# Design review: a minibinder for a Chloroflexota POTRA domain-containing protein

The starting design was a 63-residue minibinder modelled against a POTRA domain-containing protein from an unclassified Chloroflexota bacterium. The target sequence may represent a single domain of that protein.

Target: MNRRTHVLWVFVLLTACASQAGPRLETADDVLGALEDAGAVIAETAILAHPRLGAPGRVWQVNRSLVQITEFESEAARQAVSDRLSPDGLTLDGQPLVWSDRPHLWAIGRVIVVYEGMDGPTILLLSGLLGDPLTTQPGADAPYPPAVTAAISALADDLAIDPATVEVVSFEEAEWPDACLGAAGPGEACAEVVTPGWRVILQAVGETYELRTDLIGSDVRGF

Starting design: MKEVDPESESFKKAYKILKKLVPDMADLLENDEGVKVYEEEKDGKSYIVFESEDGMEIYINIQ

Folding the sequences together gives this model.
């Protein structure tokens, strides 16, 4: 009896997969559910009762990052706020917004989602679920792909310098010939699988470096 | 509502989060400049609350 129910479960799971035409993300609960469905570990961490964006924010631990979600009474109420943000995210109606790190803001349905930081996996996860960030930062603060951020951090760590002193010369998507990004160490065995990633050219301390990454920057090579 | 022991693990965890989220309030607290700190239960959850003189309130989950 449970085996038939188990088979029905498999059938229901396939039907649930077919319901990918399911709800567009509208509320904070929708966003949290999508994050959990994507495999993120979620825990409520804080409530910001004083409105910075015109409504209270809730802060969630999402894997290793803190993510703020501010939910408005309606999509129209949310649009009224997100339309007043400067392109760099540093002002709302010309009034300064103070961020503790590089802000990334997404607008969807009734919510604004905020991530302050440069954790590549977090940026990729949120962008994959929510689309492009609402805000842009031209020049030195322009958002980089998460792998480029990881390359900056890895080089800075290797050279024992401040990441802020690392200059990005260029970056481009690449397809590496193996799982070691074509940069196997001595005696390293590498799966022969084409691996998407990035070629990143950085400049630091008067030298130019070519770094290779996988798609999200979990593997960075080329020192 | 409840006094918070500044040496407790709960306070240390909460302060670390406060410093990341609202560094200006953390600075005020470090300088003993009018930040109230207390524990409050809300909807069955325990929070450490940081409240500035201008009424800004940050509830940090200590579970």
């Amino acid at each position: 009896m449970n085996r038939r129910t188990h088979v029905l479960w498999v059938f229901v799971l396939l039907t649930a997969c077919a319901s990918q035409a399911g709800p567009r993300l509208e509320t904070a609960d929708d966003v949290l559910g999508a994050l959990e469905d994507a495999g993120a570990v979620i825990a409520e961490t804080a409530i910001l009762a004083h409105p910075r964006l015109g409504a209270p924010g809730r802060v969630w631990q999402v894997n290793r990052s803190l993510v703020q979600i501010t939910e408005f009474e309606s999509e129209a109420a949310r649009q009224a706020v997100s339309d007043r943000l400067s392109p760099d995210g540093l002002t709302l109606d010309g009034q300064p917004l103070v961020w503790s790190d590089r802000p990334h803001l997404w607008a969807i349905g009734r919510v604004i989602v905020v991530y302050e930081g440069m954790d590549g996996p977090t940026i990729l996860l949120l962008s994959g679920l929510l689309g492009d960030p609402l805000t842009t930062q031209p020049g030195a603060d322009a958002p980089y792909p998460p792998a480029v951020t990881a390359a900056i951090s890895a080089l800075a760590d290797d050279l024992a310098i401040d990441p802020a002193t690392v200059e990005v010369v260029s970056f481009e998507e690449a397809e590496w010939p193996d799982a070691c990004l074509g940069a196997a160490g001595p005696g390293e065995a590498c799966a022969e699988v084409v691996t998407p990633g990035w070629r990143v050219i950085l400049q630091a301390v008067g030298e130019t470096y070519e770094l290779r990454t996988d798609l999200i920057g979990s593997d960075v090579r080329g020192f | 509502m409840k006094e918070v022991d500044p040496e407790s693990e709960s306070f240390k965890k909460a302060y670390k989060i406060l410093k990341k989220l609202v560094p200006d309030m953390a600075d005020l607290l470090e300088n003993d400049e009018g930040v109230k700190v207390y524990e409050e239960e809300k909807d069955g959850k325990s929070y450490i609350v940081f409240e500035s003189e201008d009424g800004m309130e940050i509830y940090i989950n200590i579970q």

The binder laid its third strand alongside a target strand, with backbone hydrogen bonds from binder E57, Y59 and N61 to target A49, I47 and T45, respectively. Along that strand, binder M56 rested on target H50 and binder I58 on target L48. From the second strand, binder K45 and Y47 reached target E44.

The binder's helices covered the neighbouring surface. Binder I17 lay against target T45, binder K20 against target L66, binder L21 against target V59 and L66, and binder P23 against target S100.

The structures and every effect on binding described here were computed from a model's assessment of the interface, not measured. Each trial was built on, and compared with, the current lead, initially the starting design.

## Trial 1: I17V, L21V, K45M and N61L

Binder I17 and L21, in the first helix, had touched target T45 and the V59/L66 patch, respectively. Binder K45 had formed a salt bridge with target E44, and binder N61 had hydrogen-bonded to the backbone of target E44 and T45.

Computed binding went down sharply, and the variant was dropped. The model could not place it with confidence. Shortening two hydrophobic helix residues while removing two polar contacts may have taken away too much, but no single change could be blamed.

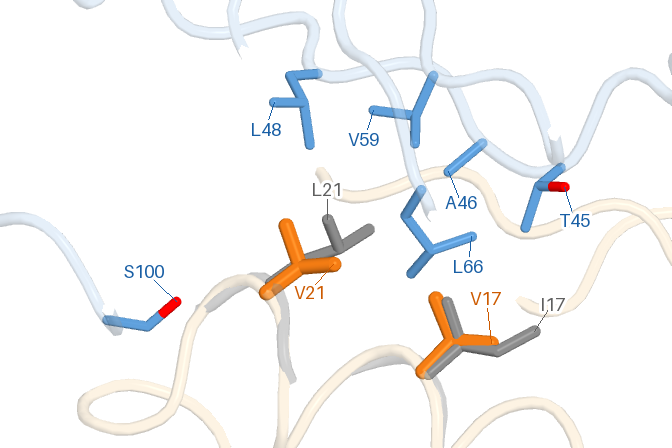
Binder L21V and I17V, overlaid on the earlier pose near target T45, V59 and L66, with old side chains gray, new ones orange and target residues blue. In every panel, a dashed line is a polar contact in that particular model; the discussion ignores those that don't recur across predictions.

## Trial 2: Y59I

Binder Y59, on the third strand, had paired its backbone with target I47 and also packed against that residue.

The variant was predicted to bind more weakly and was set aside. Isoleucine kept the backbone pairing but lost the packing, and binder K45, Y47 and N61 all lost their polar contacts with target E44. The broad ring probably covered target I47 better than a short, branched side chain, and may have helped position its neighbours.

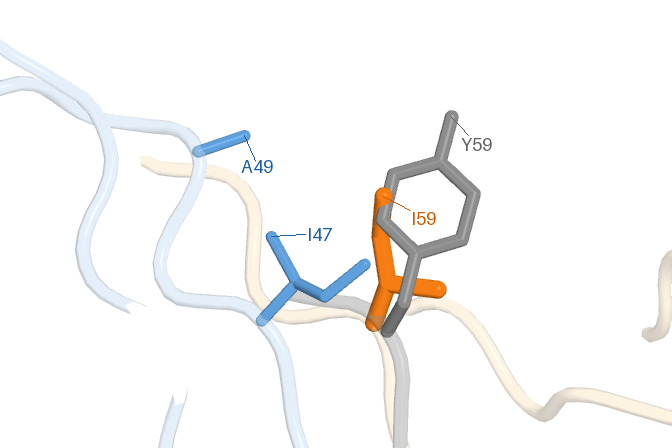
Binder Y59I beside target I47 and A49.

## Trial 3: D24I and Y47M

Binder D24, in the second helix, had no lasting contact with the target. Binder Y47, on the second strand, had hydrogen-bonded to target E44 and leaned on target I47.

This pair came out far behind in the prediction and was discarded. No reliable binding arrangement emerged. Methionine lacks tyrosine's ring and hydroxyl, which could explain the loss, but replacing an aspartate early in a helix might also have unsettled the binder.

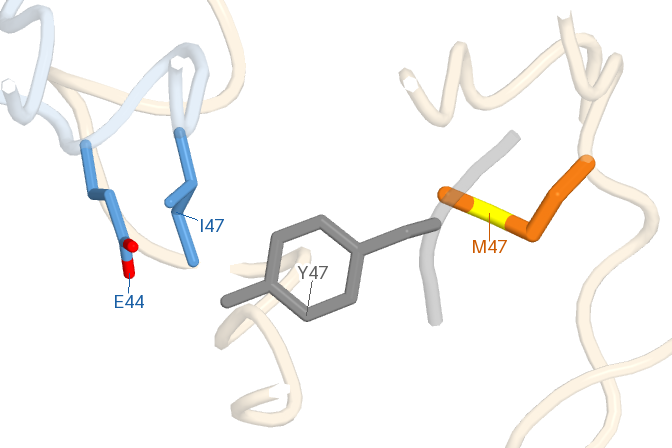
Binder Y47M, superimposed on the earlier pose, with target E44 and I47.

## Trial 4: I60L

Binder I60, on the third strand, had only grazed target T45 and A46.

The modelled interaction got weaker, so isoleucine stayed. Leucine actually packed against target A46, and the contacts therefore did not explain the result. One possibility is that isoleucine, which generally suits strands better, supported the shape of the pairing strand.

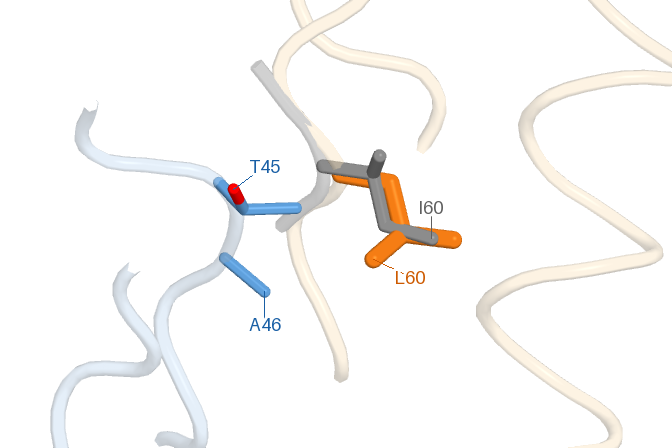
Binder I60L next to target T45 and A46.

## Trial 5: K45V and E57K

Binder K45 had supplied the salt bridge to target E44. Binder E57 had bonded to target A49 through its backbone.

Computed binding was essentially unchanged, and the current lead stood. Binder V45 made no persistent target contact, while binder K57 preserved the backbone bond. The salt bridge appeared dispensable in this combination, although the two changes could have offset each other.

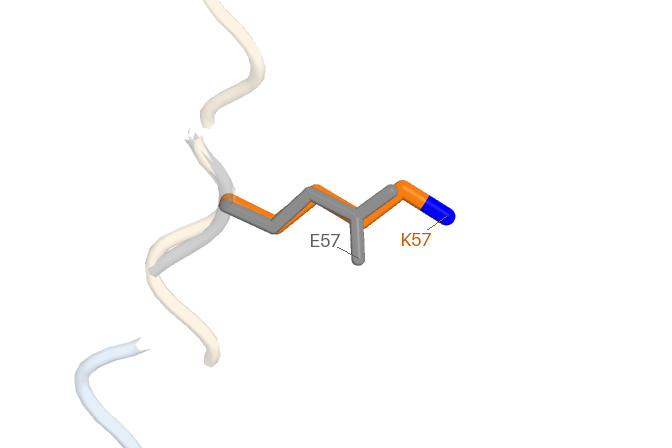
Binder E57K, with the old binder laid onto the new pose and no target residue near enough to draw.

## Trial 6: N61L

Binder N61, toward the end of the third strand, had hydrogen-bonded to the backbone of target E44, and had both paired with and touched target T45.

The variant was predicted to bind more tightly and became the current lead. Leucine kept the backbone pairing with target T45 and packed against target E44. The asparagine's bond to that glutamate disappeared, as did the one from binder Y47. Nonpolar contact here was probably worth more than hydrogen bonds that had to compete with water. The result also suggested that N61L alone had not caused the loss in trial 1.

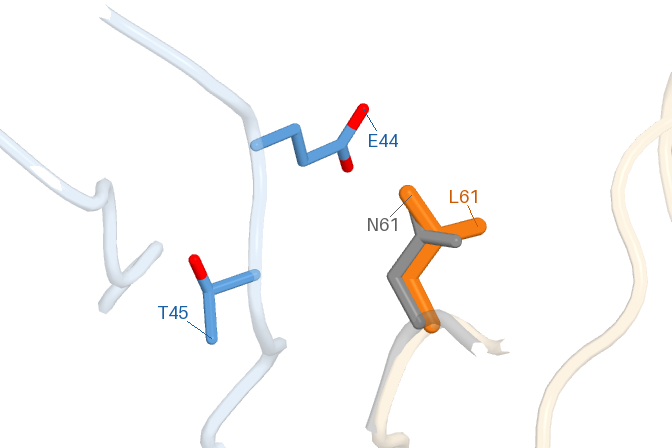
Binder N61L alongside target E44 and T45.

## Trial 7: M56E and E57K

At the start of the third strand, binder M56 had rested against target H50, and binder E57 had paired with the backbone of target A49.

Computed binding went up, and both changes were carried forward. The contacts stayed the same, with binder E56 on target H50 and binder K57 paired with target A49. Glutamate may suit a histidine neighbour better than methionine does, though no new polar bond appeared. Neither change was tried alone, so the gain belonged to the pair.

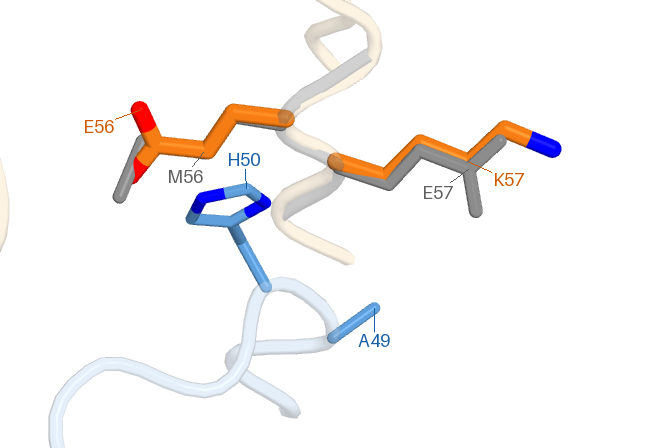
Binder E57K and M56E near target A49 and H50.

## Trial 8: I58Y

Binder I58, in the middle of the pairing strand, had packed against target L48.

The modelled interaction got much weaker, and the change was rejected. Tyrosine still touched target L48, so no lost contact accounted for the drop. Its large ring and polar hydroxyl probably fitted poorly in a space suited to a compact aliphatic side chain.

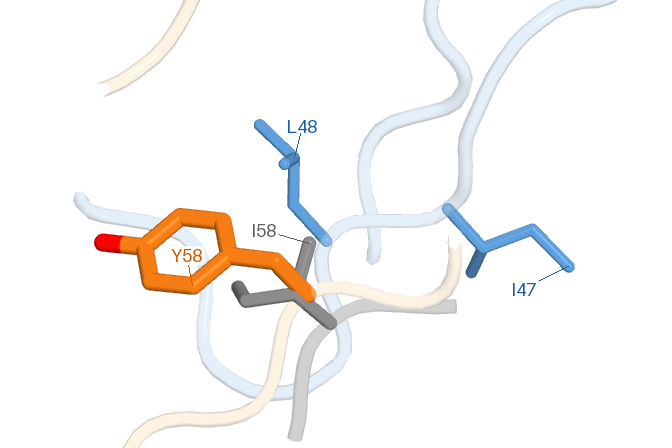
Binder I58Y with target I47 and L48.

## Trial 9: L21R

Binder L21 had sat on the hydrophobic patch formed by target V59 and L66.

The variant was predicted to bind far more weakly and was not kept. Its position on the target became uncertain. Arginine would put a long, charged side chain against a nonpolar surface, and the cost of stripping water from that charge was the likely problem.

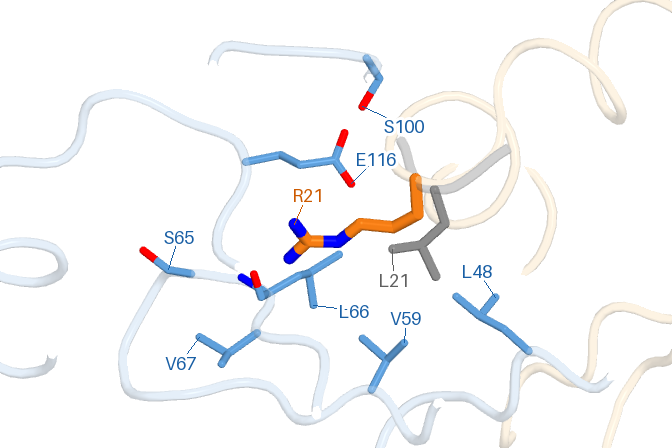
Binder L21R, placed on the earlier pose, among target residues including L48, V59 and L66.

## Trial 10: M1P, K16E, K42L and I58V

Binder M1, at the chain's start, and K16, in the first helix, had made no consistent target contact. Binder K42, on the first strand, had touched target I47, and binder I58 had touched target L48.

The combination came out ahead in the prediction and became the current lead. Binder V58 still packed on target L48, whereas binder P1, E16 and L42 had no steady hold on the target. Valine is compact and favors strands, which may have helped it fit. Removing two lysines could also have mattered, and the contacts did not reveal which change was responsible.

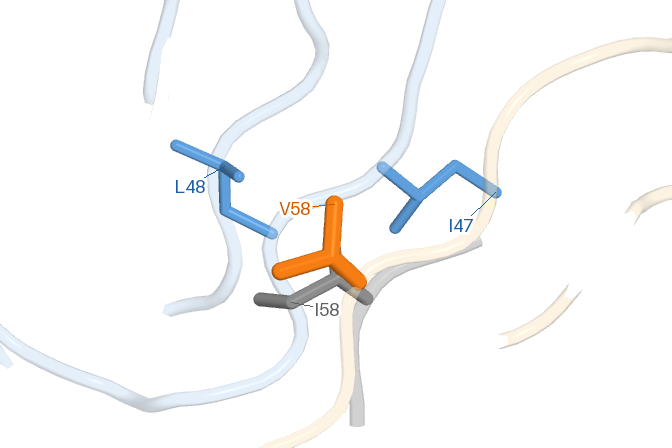
Binder I58V beside target I47 and L48.

## Trial 11: L21Y and K57G

Binder L21 had covered target V59 and L66, while binder K57 had made a backbone bond to target A49.

Computed binding went down, leaving the current lead in place. Tyrosine kept both of leucine's contacts and added target L48, and glycine kept the backbone bond. Binder K20 gained hydrogen bonds to target S100 and the backbone of target E116, but binder P23 lost touch with target S100. The larger ring may have shifted the helices, or glycine may have loosened the strand.

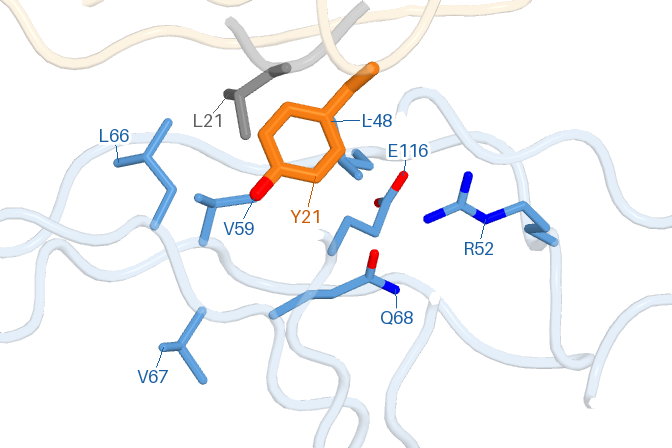
Binder L21Y and surrounding target residues, including L48, V59 and L66.

## Trial 12: L21Y, K57E, V58L and Y59R

Binder L21 had contacted target V59 and L66. On the third strand, binder K57 had paired with target A49, binder V58 had touched target L48, and binder Y59 had paired with target I47 while covering both it and target A49.

The modelled interaction got far weaker, and none of these changes was retained. The backbone pairing survived and binder L58 still met target L48, but binder R59 packed only on target I47. As in trial 11, binder Y21 also reached target L48, binder K20 bonded to the backbone of target E116, and binder P23 left target S100. Enlarging both side chains around target L48 may have crowded it, though the other changes could have contributed.

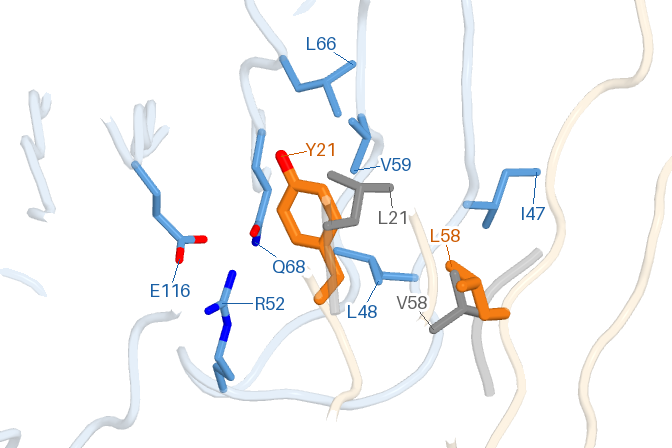
Binder L21Y and V58L around target L48, V59 and L66.

## Trial 13: I17V, L21A, K45Q and L61A

Binder I17 had touched target T45, and binder L21 had touched target V59 and L66. Binder K45 had bridged to target E44 while lying near the like-charged target R58. Binder L61 had packed on target E44 and paired with target T45.

This variant fell far behind in the prediction and was abandoned. The model found no dependable placement for it. Trimming three hydrophobic side chains probably removed too much contact surface, echoing trial 1, although the individual effects could not be separated.

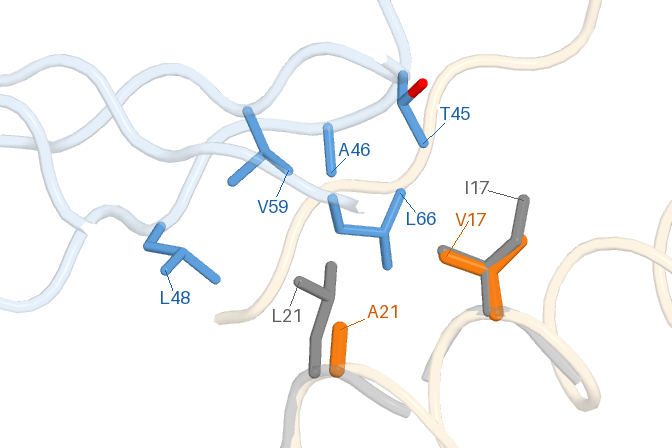
Binder L21A and I17V, overlaid on the earlier pose near target T45, V59 and L66.

## Trial 14: L29Y

Binder L29, in the second helix, had no regular contact with the target.

The prediction came out about level, and leucine was retained. Tyrosine did not engage the target either, which probably explained the indifference. Binder Q63 gained a hydrogen bond to the backbone of target E44, with no evident benefit.

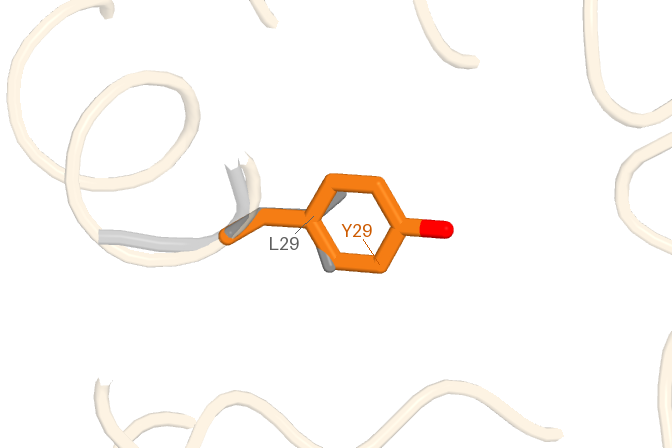
Binder L29Y, with no target residue close enough to be shown.

## Trial 15: Y15F

Binder Y15, in the first helix, had made no sustained contact with the target.

The modelled interaction held steady, and the change was not adopted. Phenylalanine likewise stayed clear of the target, so removing the hydroxyl probably altered little at the interface.

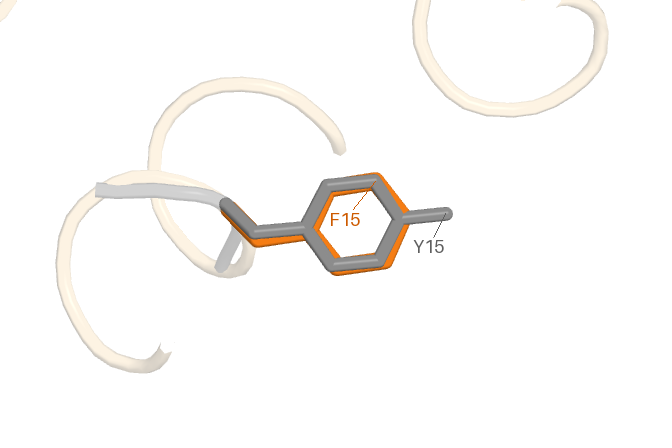
Binder Y15F, with no target residue within drawing range.

## The resulting design

The best design overall came from trial 10 and carried M1P, K16E, K42L, M56E, E57K, I58V and N61L. It was predicted to bind far more tightly than the starting design, with a confidently modelled interface.

Final design: PKEVDPESESFKKAYEILKKLVPDMADLLENDEGVKVYEEELDGKSYIVFESEDGEKVYILIQ

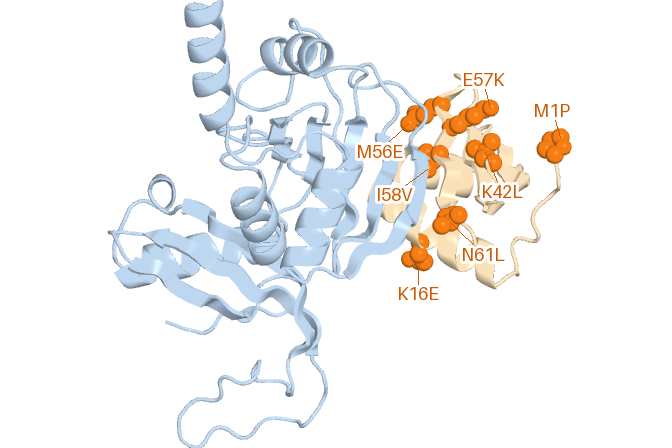
The whole final complex, with the target pale blue, the binder pale orange and side chains that differ from the start as orange spheres.

## What this target wants from a binder

The predictions favored a strand paired through binder positions 57, 59 and 61 with target A49, I47 and T45, supported by well-fitted hydrophobic side chains. On that strand, they favored compact valine or isoleucine at 58 against target L48, tyrosine at 59 over target I47 and A49, isoleucine at 60, and leucine at 61 against target E44. Binder E56, beside target H50, and K57 were favored as a pair.

Away from that strand, the predictions favored leucine at binder position 21 on target V59 and L66, where every variant carrying a smaller, larger or charged residue fell behind. Binder I17 on target T45 and binder Y47 on target I47 also looked worth keeping, though neither was changed alone. Polar contacts with target E44 appeared more negotiable.

The changes to avoid, by these predictions, were a charge at binder position 21, a bulky ring at 58, loss of the ring at 59, and trimming several hydrophobic contacts at once. Extra contacts did not by themselves improve computed binding, and the fit of each side chain seemed to matter more.